A binder for this site on the damage-inducible protein DinB, from an Acidobacteriota bacterium, had to cover two kinds of surface at once. Helices presented aromatic and aliphatic side chains, which favor close packing away from water, while a neighboring strand offered backbone groups that needed precisely aligned hydrogen-bond partners.

Target sequence: MNNQAFFQQTITQEFDRFHNVLSALPPGKLAFRHEPKSRSAEELVGHLIGHIQDMTELIDAGVIHHRLQVPFDGLDDAVAKFDTSFRALESKLQKVSDEAWATPAEFLVGDRSIMRAPTQALMWMLFLDSVHHRGQLSTCIRPMGGKVPAIYGPSADTMMV

The starting design was a minibinder of 63 residues with three helices.

Starting sequence: DEDEEEEELLEAFESFEETALALAGDENPDIADEMLDNFFNGIEFSGDLTKKEALRIFAEIFS

The two are predicted to dock like this:
Amino acid sequence: MNNQAFFQQTITQEFDRFHNVLSALPPGKLAFRHEPKSRSAEELVGHLIGHIQDMTELIDAGVIHHRLQVPFDGLDDAVAKFDTSFRALESKLQKVSDEAWATPAEFLVGDRSIMRAPTQALMWMLFLDSVHHRGQLSTCIRPMGGKVPAIYGPSADTMMV
Amino acid sequence: DEDEEEEELLEAFESFEETALALAGDENPDIADEMLDNFFNGIEFSGDLTKKEALRIFAEIFS
Repeated sequence: MNNQAFFQQTITQEFDRFHNVLSALPPGKLAFRHEPKSRSAEELVGHLIGHIQDMTELIDAGVIHHRLQVPFDGLDDAVAKFDTSFRALESKLQKVSDEAWATPAEFLVGDRSIMRAPTQALMWMLFLDSVHHRGQLSTCIRPMGGKVPAIYGPSADTMMV
Repeated sequence: DEDEEEEELLEAFESFEETALALAGDENPDIADEMLDNFFNGIEFSGDLTKKEALRIFAEIFS
């Protein structure tokens, strides 16, 4: 299995795990943060959706105009935005050529180019950072008064090692 | 705080490496190697940025 096919498989396998963590957040507690310098649950959710939209833009336009966070109106809206964006990304990934997967792309913040890297590098970095943020969100659920879902069943810890 | 920015960057790199190895290291070691090679050797930061600016912005994105 090659790098691109493995990414597609990984994305498909991980959807439910992201969805379940987002759905488990107490809706009235999204301002929670572990301490003043940590991102809040709301900021982590918006940042997570932003990474999915960055990956979609990379496919559609061959460039990323990075959004640090995507705004949303409460948890239900956030879950709907995540699910819609993730399914759209999954569908578009099936159409990406081998050439496009290897093609370098620019990563911009505002009008300023920050870095240039192969499409595959940007895809994996954005996705793996999304898994990291999912872990950060999971640590917020109990302090917010929620119940942590069985993200991986018995395998959740093996993904984080 | 300069030290805080560098710590965030180091945490992002360590988290990325650990997650890539956990995901692909045993069953797909060639894919894991390719991910890490692209991350450590494939990124070209803009020549218009100082090294400190590039690292701070990268840490904001991937921390």

All structures and binding effects described here were predicted by computation, not measured. Each mutant carried one or more swaps in the binder and was compared with the running best, from which it was made.

## Mutant 1: position 39

Phe39→Ile came out far ahead in the prediction. Both side chains packed from helix 2 against the target's Met125, so the differences in contact lay elsewhere. The binder's Ala20, Leu23 and Met35 gained packing on the target's Leu128, Phe127 and Phe6, respectively, while its Ile31 and Glu34 lost packing and a hydrogen bond to the target's Asn3. The smaller side chain may have let the helices settle more closely onto the nonpolar surface. This mutant became the running best.

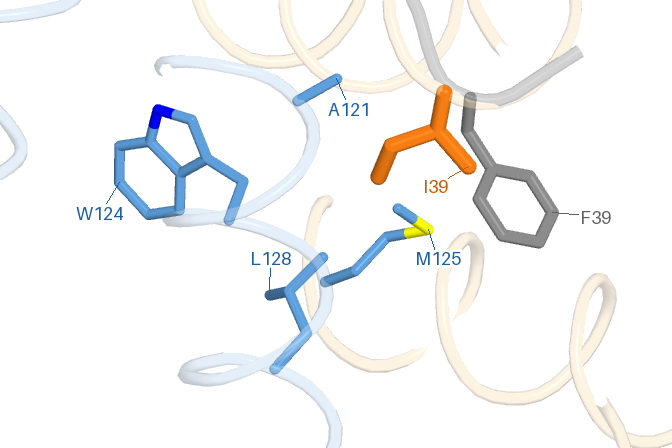
Phe39→Ile is shown with the old side chain in gray, the new one in orange, and target residues Ala121, Trp124, Met125 and Leu128 in blue. Here and below, any dashes link polar atoms that lie close in one sampled model; a bond that most other predictions lack is treated as absent in the text.

## Mutant 2: positions 16, 43 and 44

With Phe16→Ile + Ile43→Val + Glu44→Asn, predicted affinity decreased sharply. In helix 1, Phe16 had rested on the target's Met125 and Leu128, whereas isoleucine only grazed Leu128. In the binder's loop, Val43 kept its packing on target Met115 and Met125 and added Ala117, and Asn44 preserved the backbone hydrogen bond with target Arg116. Losing the ring was a plausible cause, but the effects could not be separated. The swaps were dropped.

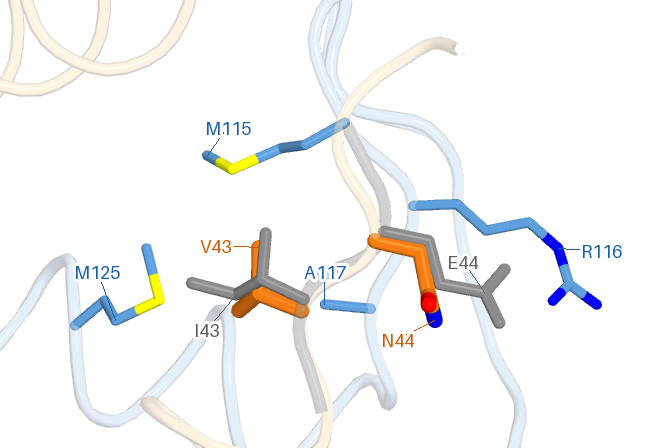
Ile43→Val and Glu44→Asn are shown near target residues Met115, Arg116, Ala117 and Met125.

## Mutant 3: positions 23 and 24

Leu23→Ile + Ala24→Ser was predicted to weaken binding greatly and was discarded. In helix 1, Leu23 had packed on the target's Thr10 and Phe127, and Ala24 on its Phe6. The mutant could not be placed reliably on the target, so its contacts were unknown. Both replacements are less favorable in helices, and serine puts a hydroxyl on a nonpolar surface, either of which might have mattered.

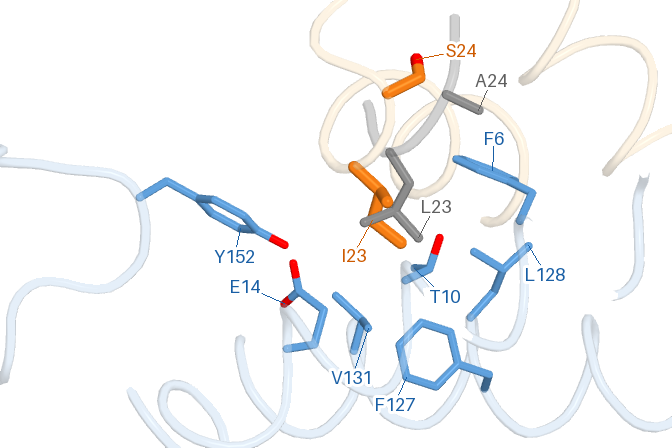
Leu23→Ile and Ala24→Ser are shown with target residues including Phe6, Thr10 and Phe127.

## Mutant 4: positions 38 and 39

Predicted affinity was lower for Asn38→Asp + Ile39→Phe. Like the asparagine, Asp38 hydrogen-bonded to the target's Gln120 and packed on Gln120 and Ala121. The restored ring reached target Trp124 and Leu128 as well as Met125, but the binder's Ala20 and Leu23 lost their packing on Leu128 and Phe127. This largely mirrored the first mutant and suggested that bulk at 39 came at the expense of helix 1, although the new charge may have contributed. Asn38 and Ile39 stayed.

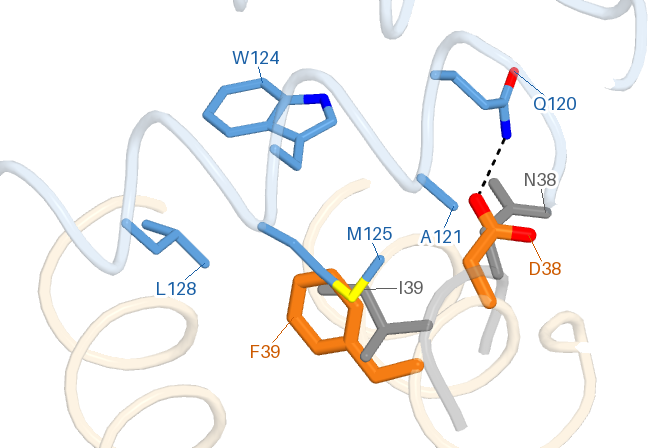
Asn38→Asp and Ile39→Phe are shown beside target residues Gln120, Ala121, Trp124, Met125 and Leu128.

## Mutant 5: position 28

Asn28→Asp fell far behind in the prediction. Asparagine, in the loop after helix 1, had packed on the target's Phe6, while aspartate left that ring and only brushed target Met1. The binder's Phe16 gained contact with target Asp129, without evident benefit. Because the two side chains are nearly the same size, charge was the likely problem, since a carboxylate is costly to strip of water beside an aromatic ring. Asn28 was retained.

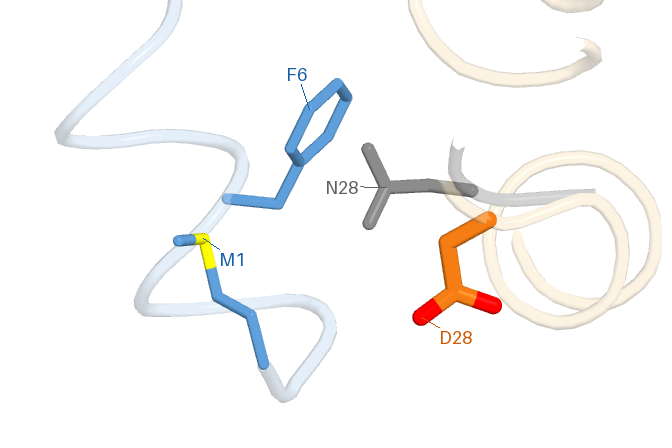
Asn28→Asp is shown next to target residues Met1 and Phe6.

## Mutant 6: position 44

For Glu44→Ala, predicted affinity was much lower. Glutamate had joined the binder's loop to the target's Arg116 through a backbone hydrogen bond, whereas alanine made no lasting contact. Alanine has the same backbone groups, so the contacts did not explain why the bond disappeared. The loop may have shifted, or the negative charge, also absent from mutant 2, may have helped near the target's arginines. Glu44 remained.

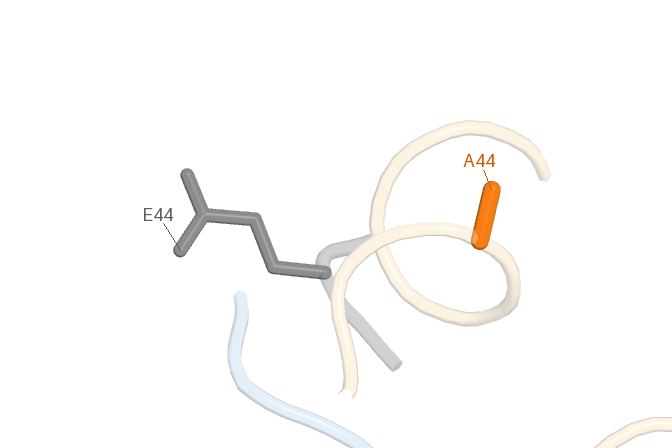
Glu44→Ala is shown with the old binder laid onto the new pose and no target residue close enough to draw.

## Mutant 7: positions 20 and 35

Ala20→Ile + Met35→Lys brought a large decrease in predicted affinity. Ala20 in helix 1 had touched the target's Leu128, and Met35 in helix 2 had packed on its Phe6 and Trp124. No trustworthy arrangement of the mutant complex emerged. A charge in this nonpolar patch could have been responsible, as could branching close to the backbone at 20. Neither swap was kept.

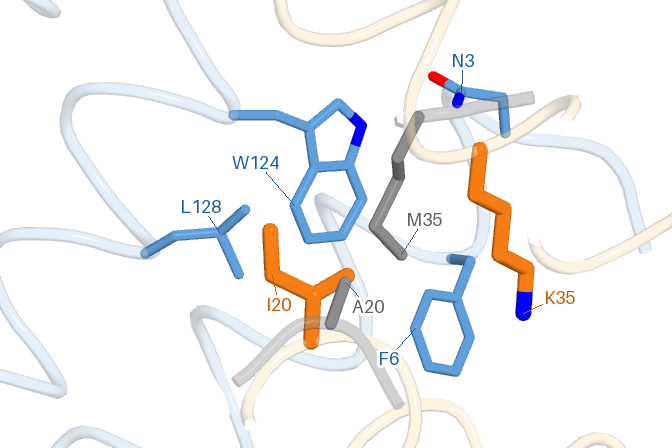
Ala20→Ile and Met35→Lys are shown on the earlier design's pose, near target residues Asn3, Phe6, Trp124 and Leu128.

## Mutant 8: positions 24, 49 and 62

The prediction put Ala24→Val + Leu49→Thr + Phe62→Leu far behind. Ala24 had packed on the target's Phe6, and loop residue Leu49 on its Ile114. Phe62, near the binder's C-terminus, had lain among target Phe107, Met115, Met125, Leu126 and Asp129. Leucine might have filled that space poorly, but the mutant's position on the target was too uncertain to show this, and any of the swaps could have contributed. The running best was unchanged.

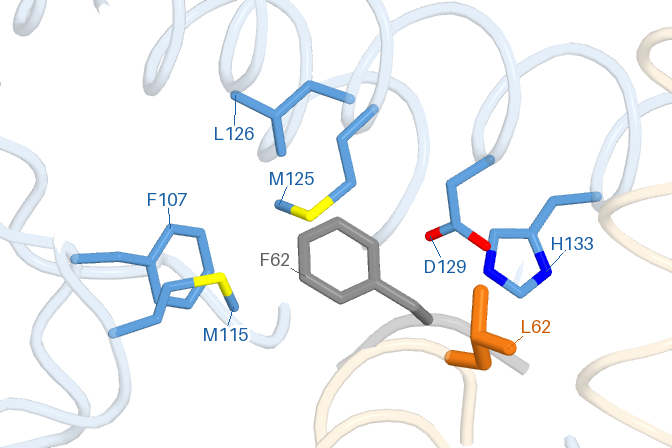
Phe62→Leu is shown among target residues Phe107, Met115, Met125, Leu126, Asp129 and His133.

## Mutant 9: positions 28 and 57

Predicted affinity increased with Asn28→Tyr + Ile57→Glu. Tyrosine kept the contact with the target's Phe6 and extended to its Met1, which the binder's Ile31 now also reached. In helix 3, Glu57 packed on target Ile114 as isoleucine had. A broad, uncharged ring plausibly suited the target's nonpolar N-terminal patch, though it was not tested alone. Both swaps entered the running best.

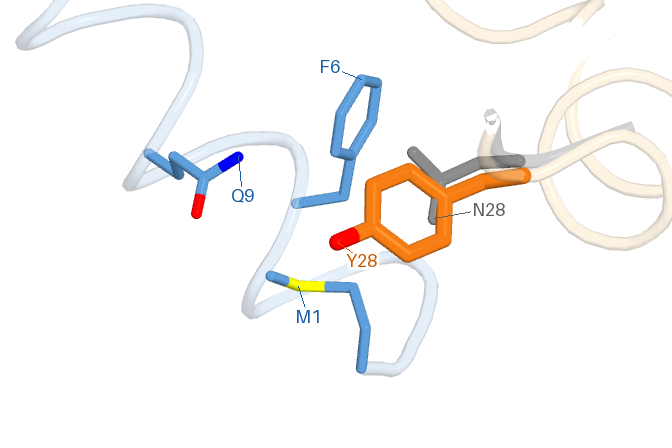
Asn28→Tyr is shown with target residues Met1, Phe6 and Gln9.

## Mutant 10: position 16

Phe16→Ile was predicted to weaken binding. The ring had packed on the target's Met125, Leu128 and Asp129, whereas isoleucine made only glancing contact with the first two. The shorter side chain apparently could not span the gap from helix 1. Tested alone here, the swap supported the idea that it had contributed to the predicted loss in mutant 2. Phe16 stayed.

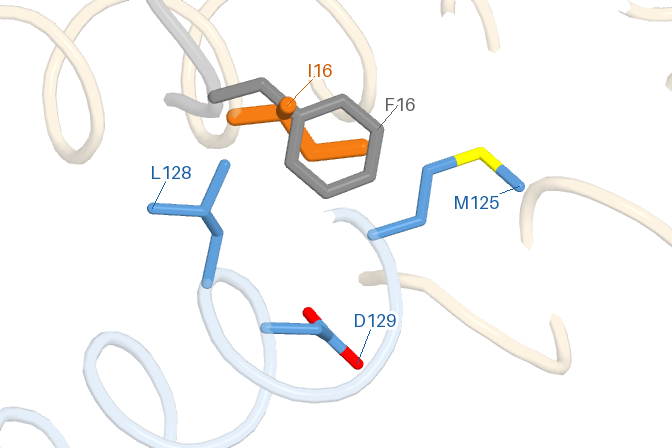
Phe16→Ile is shown facing target residues Met125, Leu128 and Asp129.

## Mutant 11: positions 22, 46 and 61

Ala22→Tyr + Ser46→Lys + Ile61→Met lowered predicted affinity greatly. Tyr22 reached the target's Val131 from a previously idle position in helix 1, and Met61 in helix 3 added packing on its Ile114 and Met115. Lys46 formed a salt bridge with target Glu106 and kept the loop's backbone bond with Ile114, but lacked serine's hydrogen bond to the backbone of target Ser113. The binder's Asn38 also lost its bond to target Gln120. The added contacts may not have repaid these losses, though no single cause was isolated. The mutant was set aside.

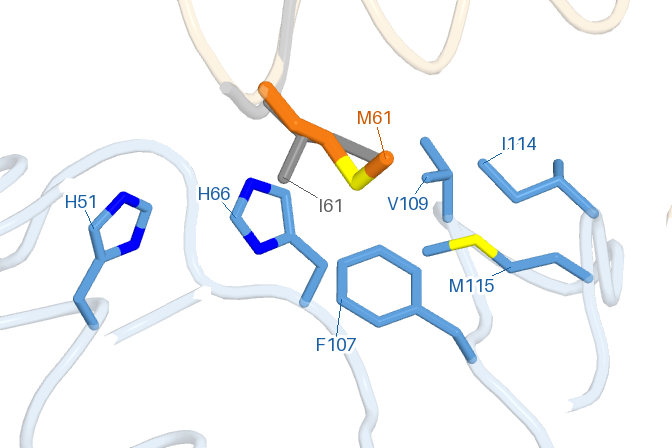
Ile61→Met is shown with target residues including His66, Phe107, Ile114 and Met115.

## Mutant 12: positions 35, 50 and 57

Met35→Ile + Thr50→Pro + Glu57→Ile came out ahead in the prediction. Ile35 kept the target's Trp124 but gave up its Phe6, and position 50 made no persistent contact either way. The restored Ile57 still packed on target Ile114, now joined by the binder's Ala54, while the binder's Phe62 regained target Phe107. Proline may have stiffened the loop before helix 3, and isoleucine may have suited Ile114 better than a charged residue did, but the credit could not be divided. All three swaps were carried forward.

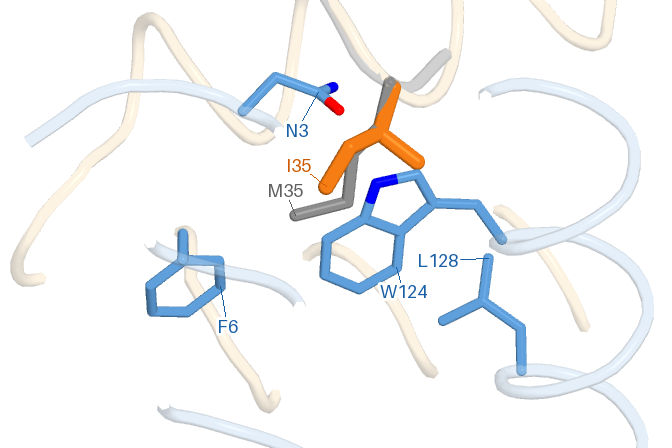
Met35→Ile is shown near target residues Asn3, Phe6, Trp124 and Leu128.

## Mutant 13: position 34

Glu34→Gln left predicted affinity essentially unchanged. Glutamate in helix 2 had packed on the target's Asn3, and glutamine made only faint contact with it. Neither the charge nor this contact seemed to matter much, and the running best kept Glu34.

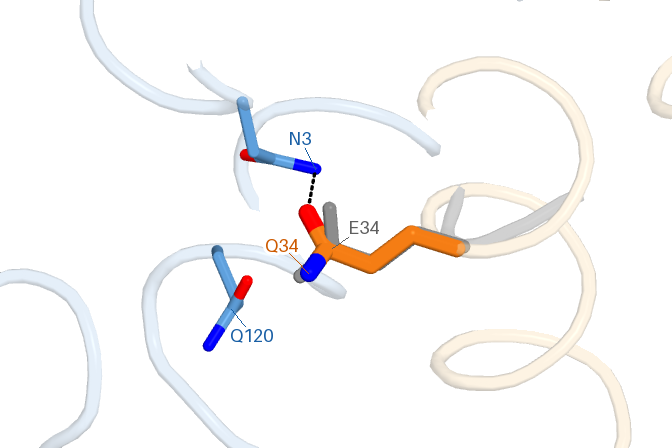
Glu34→Gln is shown beside target residues Asn3 and Gln120.

## Mutant 14: positions 23, 43 and 45

With Leu23→Val + Ile43→Lys + Phe45→Tyr, predicted affinity was lower. Val23 kept the target's Thr10 and added its Phe6. Lys43 still lay on target Met115 and Met125, but brought a charge to that nonpolar surface. Tyr45 left Met115, where phenylalanine had packed, and scarcely reached target Ile114. The binder's Ala20 also lost target Leu128, and its Asn38 lost the bond to Gln120. A more polar loop may have covered the methionines less well, though valine could not be cleared. The swaps were not adopted.

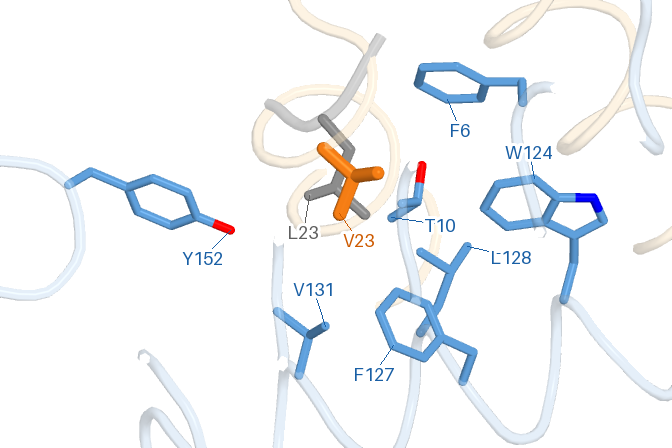
Leu23→Val is shown with target residues including Phe6, Thr10 and Phe127.

## Mutant 15: positions 15 and 61

Ser15→Asn + Ile61→Val came out about level in the prediction. In helix 1, asparagine hydrogen-bonded to and packed on the target's His132, as serine had. Val61 likewise kept the backbone bond to target His47 and the packing on His66 and Phe107. Each replacement appeared able to do the same job, and the running best stood.

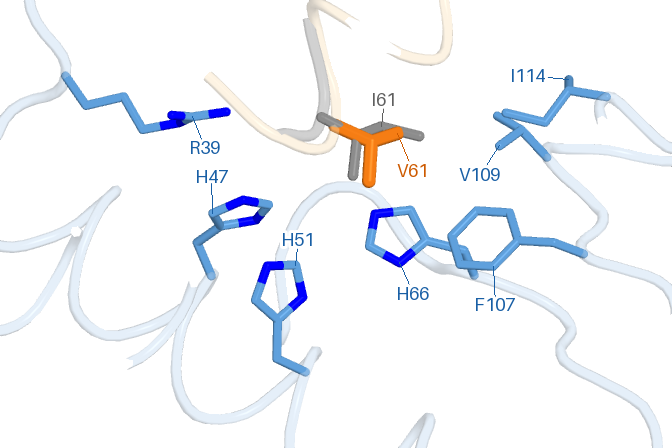
Ile61→Val is shown among target residues including His47, His66 and Phe107.

## Mutant 16: positions 20 and 31

Predicted affinity hardly moved with Ala20→Leu + Ile31→Leu. Leu20 added the target's Trp124 to its contact with Leu128, and Leu31 in helix 2 added target Asn3 to Met1, Asn2 and Phe6. However, the binder's Ser15 lost its hydrogen bond to target His132, so gains and losses may have cancelled. Position 20 evidently had room for a larger side chain, which argued against size alone as the trouble in mutant 7. Neither swap was retained.

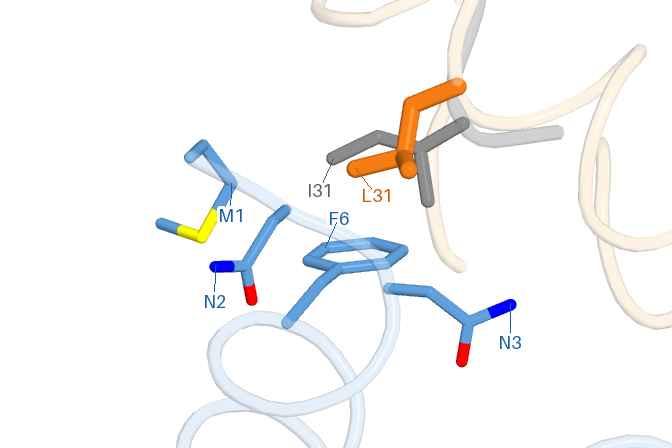
Ile31→Leu is shown next to target residues Met1, Asn2, Asn3 and Phe6.

## What the target wanted

The best design overall was mutant 12, which differed from the start by Asn28→Tyr + Met35→Ile + Phe39→Ile + Thr50→Pro. Its predicted affinity was much higher, and its interface was modelled with confidence.

Final sequence: DEDEEEEELLEAFESFEETALALAGDEYPDIADEILDNIFNGIEFSGDLPKKEALRIFAEIFS

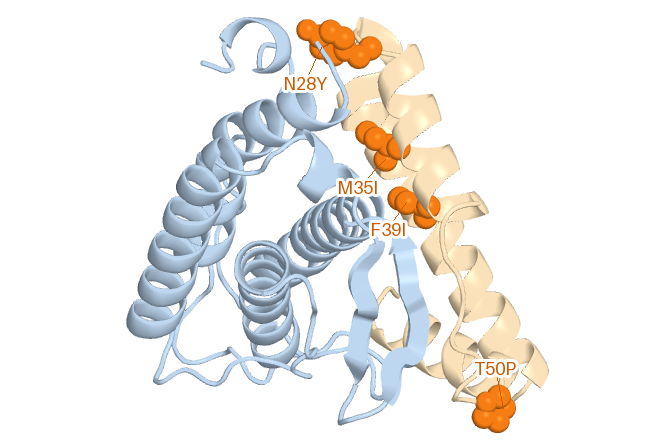
The final complex is shown with the target in pale blue, the binder in pale orange, and side chains that differ from the start as orange spheres.

Against the target's Trp124, Met125 and Leu128, the predictions favored an aromatic ring at binder position 16, compact isoleucine at 39 and a nonpolar residue at 35. Near the target's Phe6 they favored an uncharged residue at 28, with tyrosine in the best design, and keeping Leu23 and Ala24. Around the target's strand they favored retaining Glu44 and Ser46, which bonded to its backbone, and the nonpolar cover of Ile43, Phe45, Leu49, Ile57 and Phe62, although most of these were changed only in combination. Conservative swaps at binder positions 15, 31, 34 and 61, and leucine at 20, were tolerated.

The clearest things to avoid were aspartate at 28, alanine at 44, isoleucine at 16 and phenylalanine at 39, with lysine at 35, 43 or 46 also suspect. Extra contacts alone did not reliably raise predicted affinity. The predictions favored side chains that fitted the nonpolar surface while leaving the loop's bonds to the strand intact.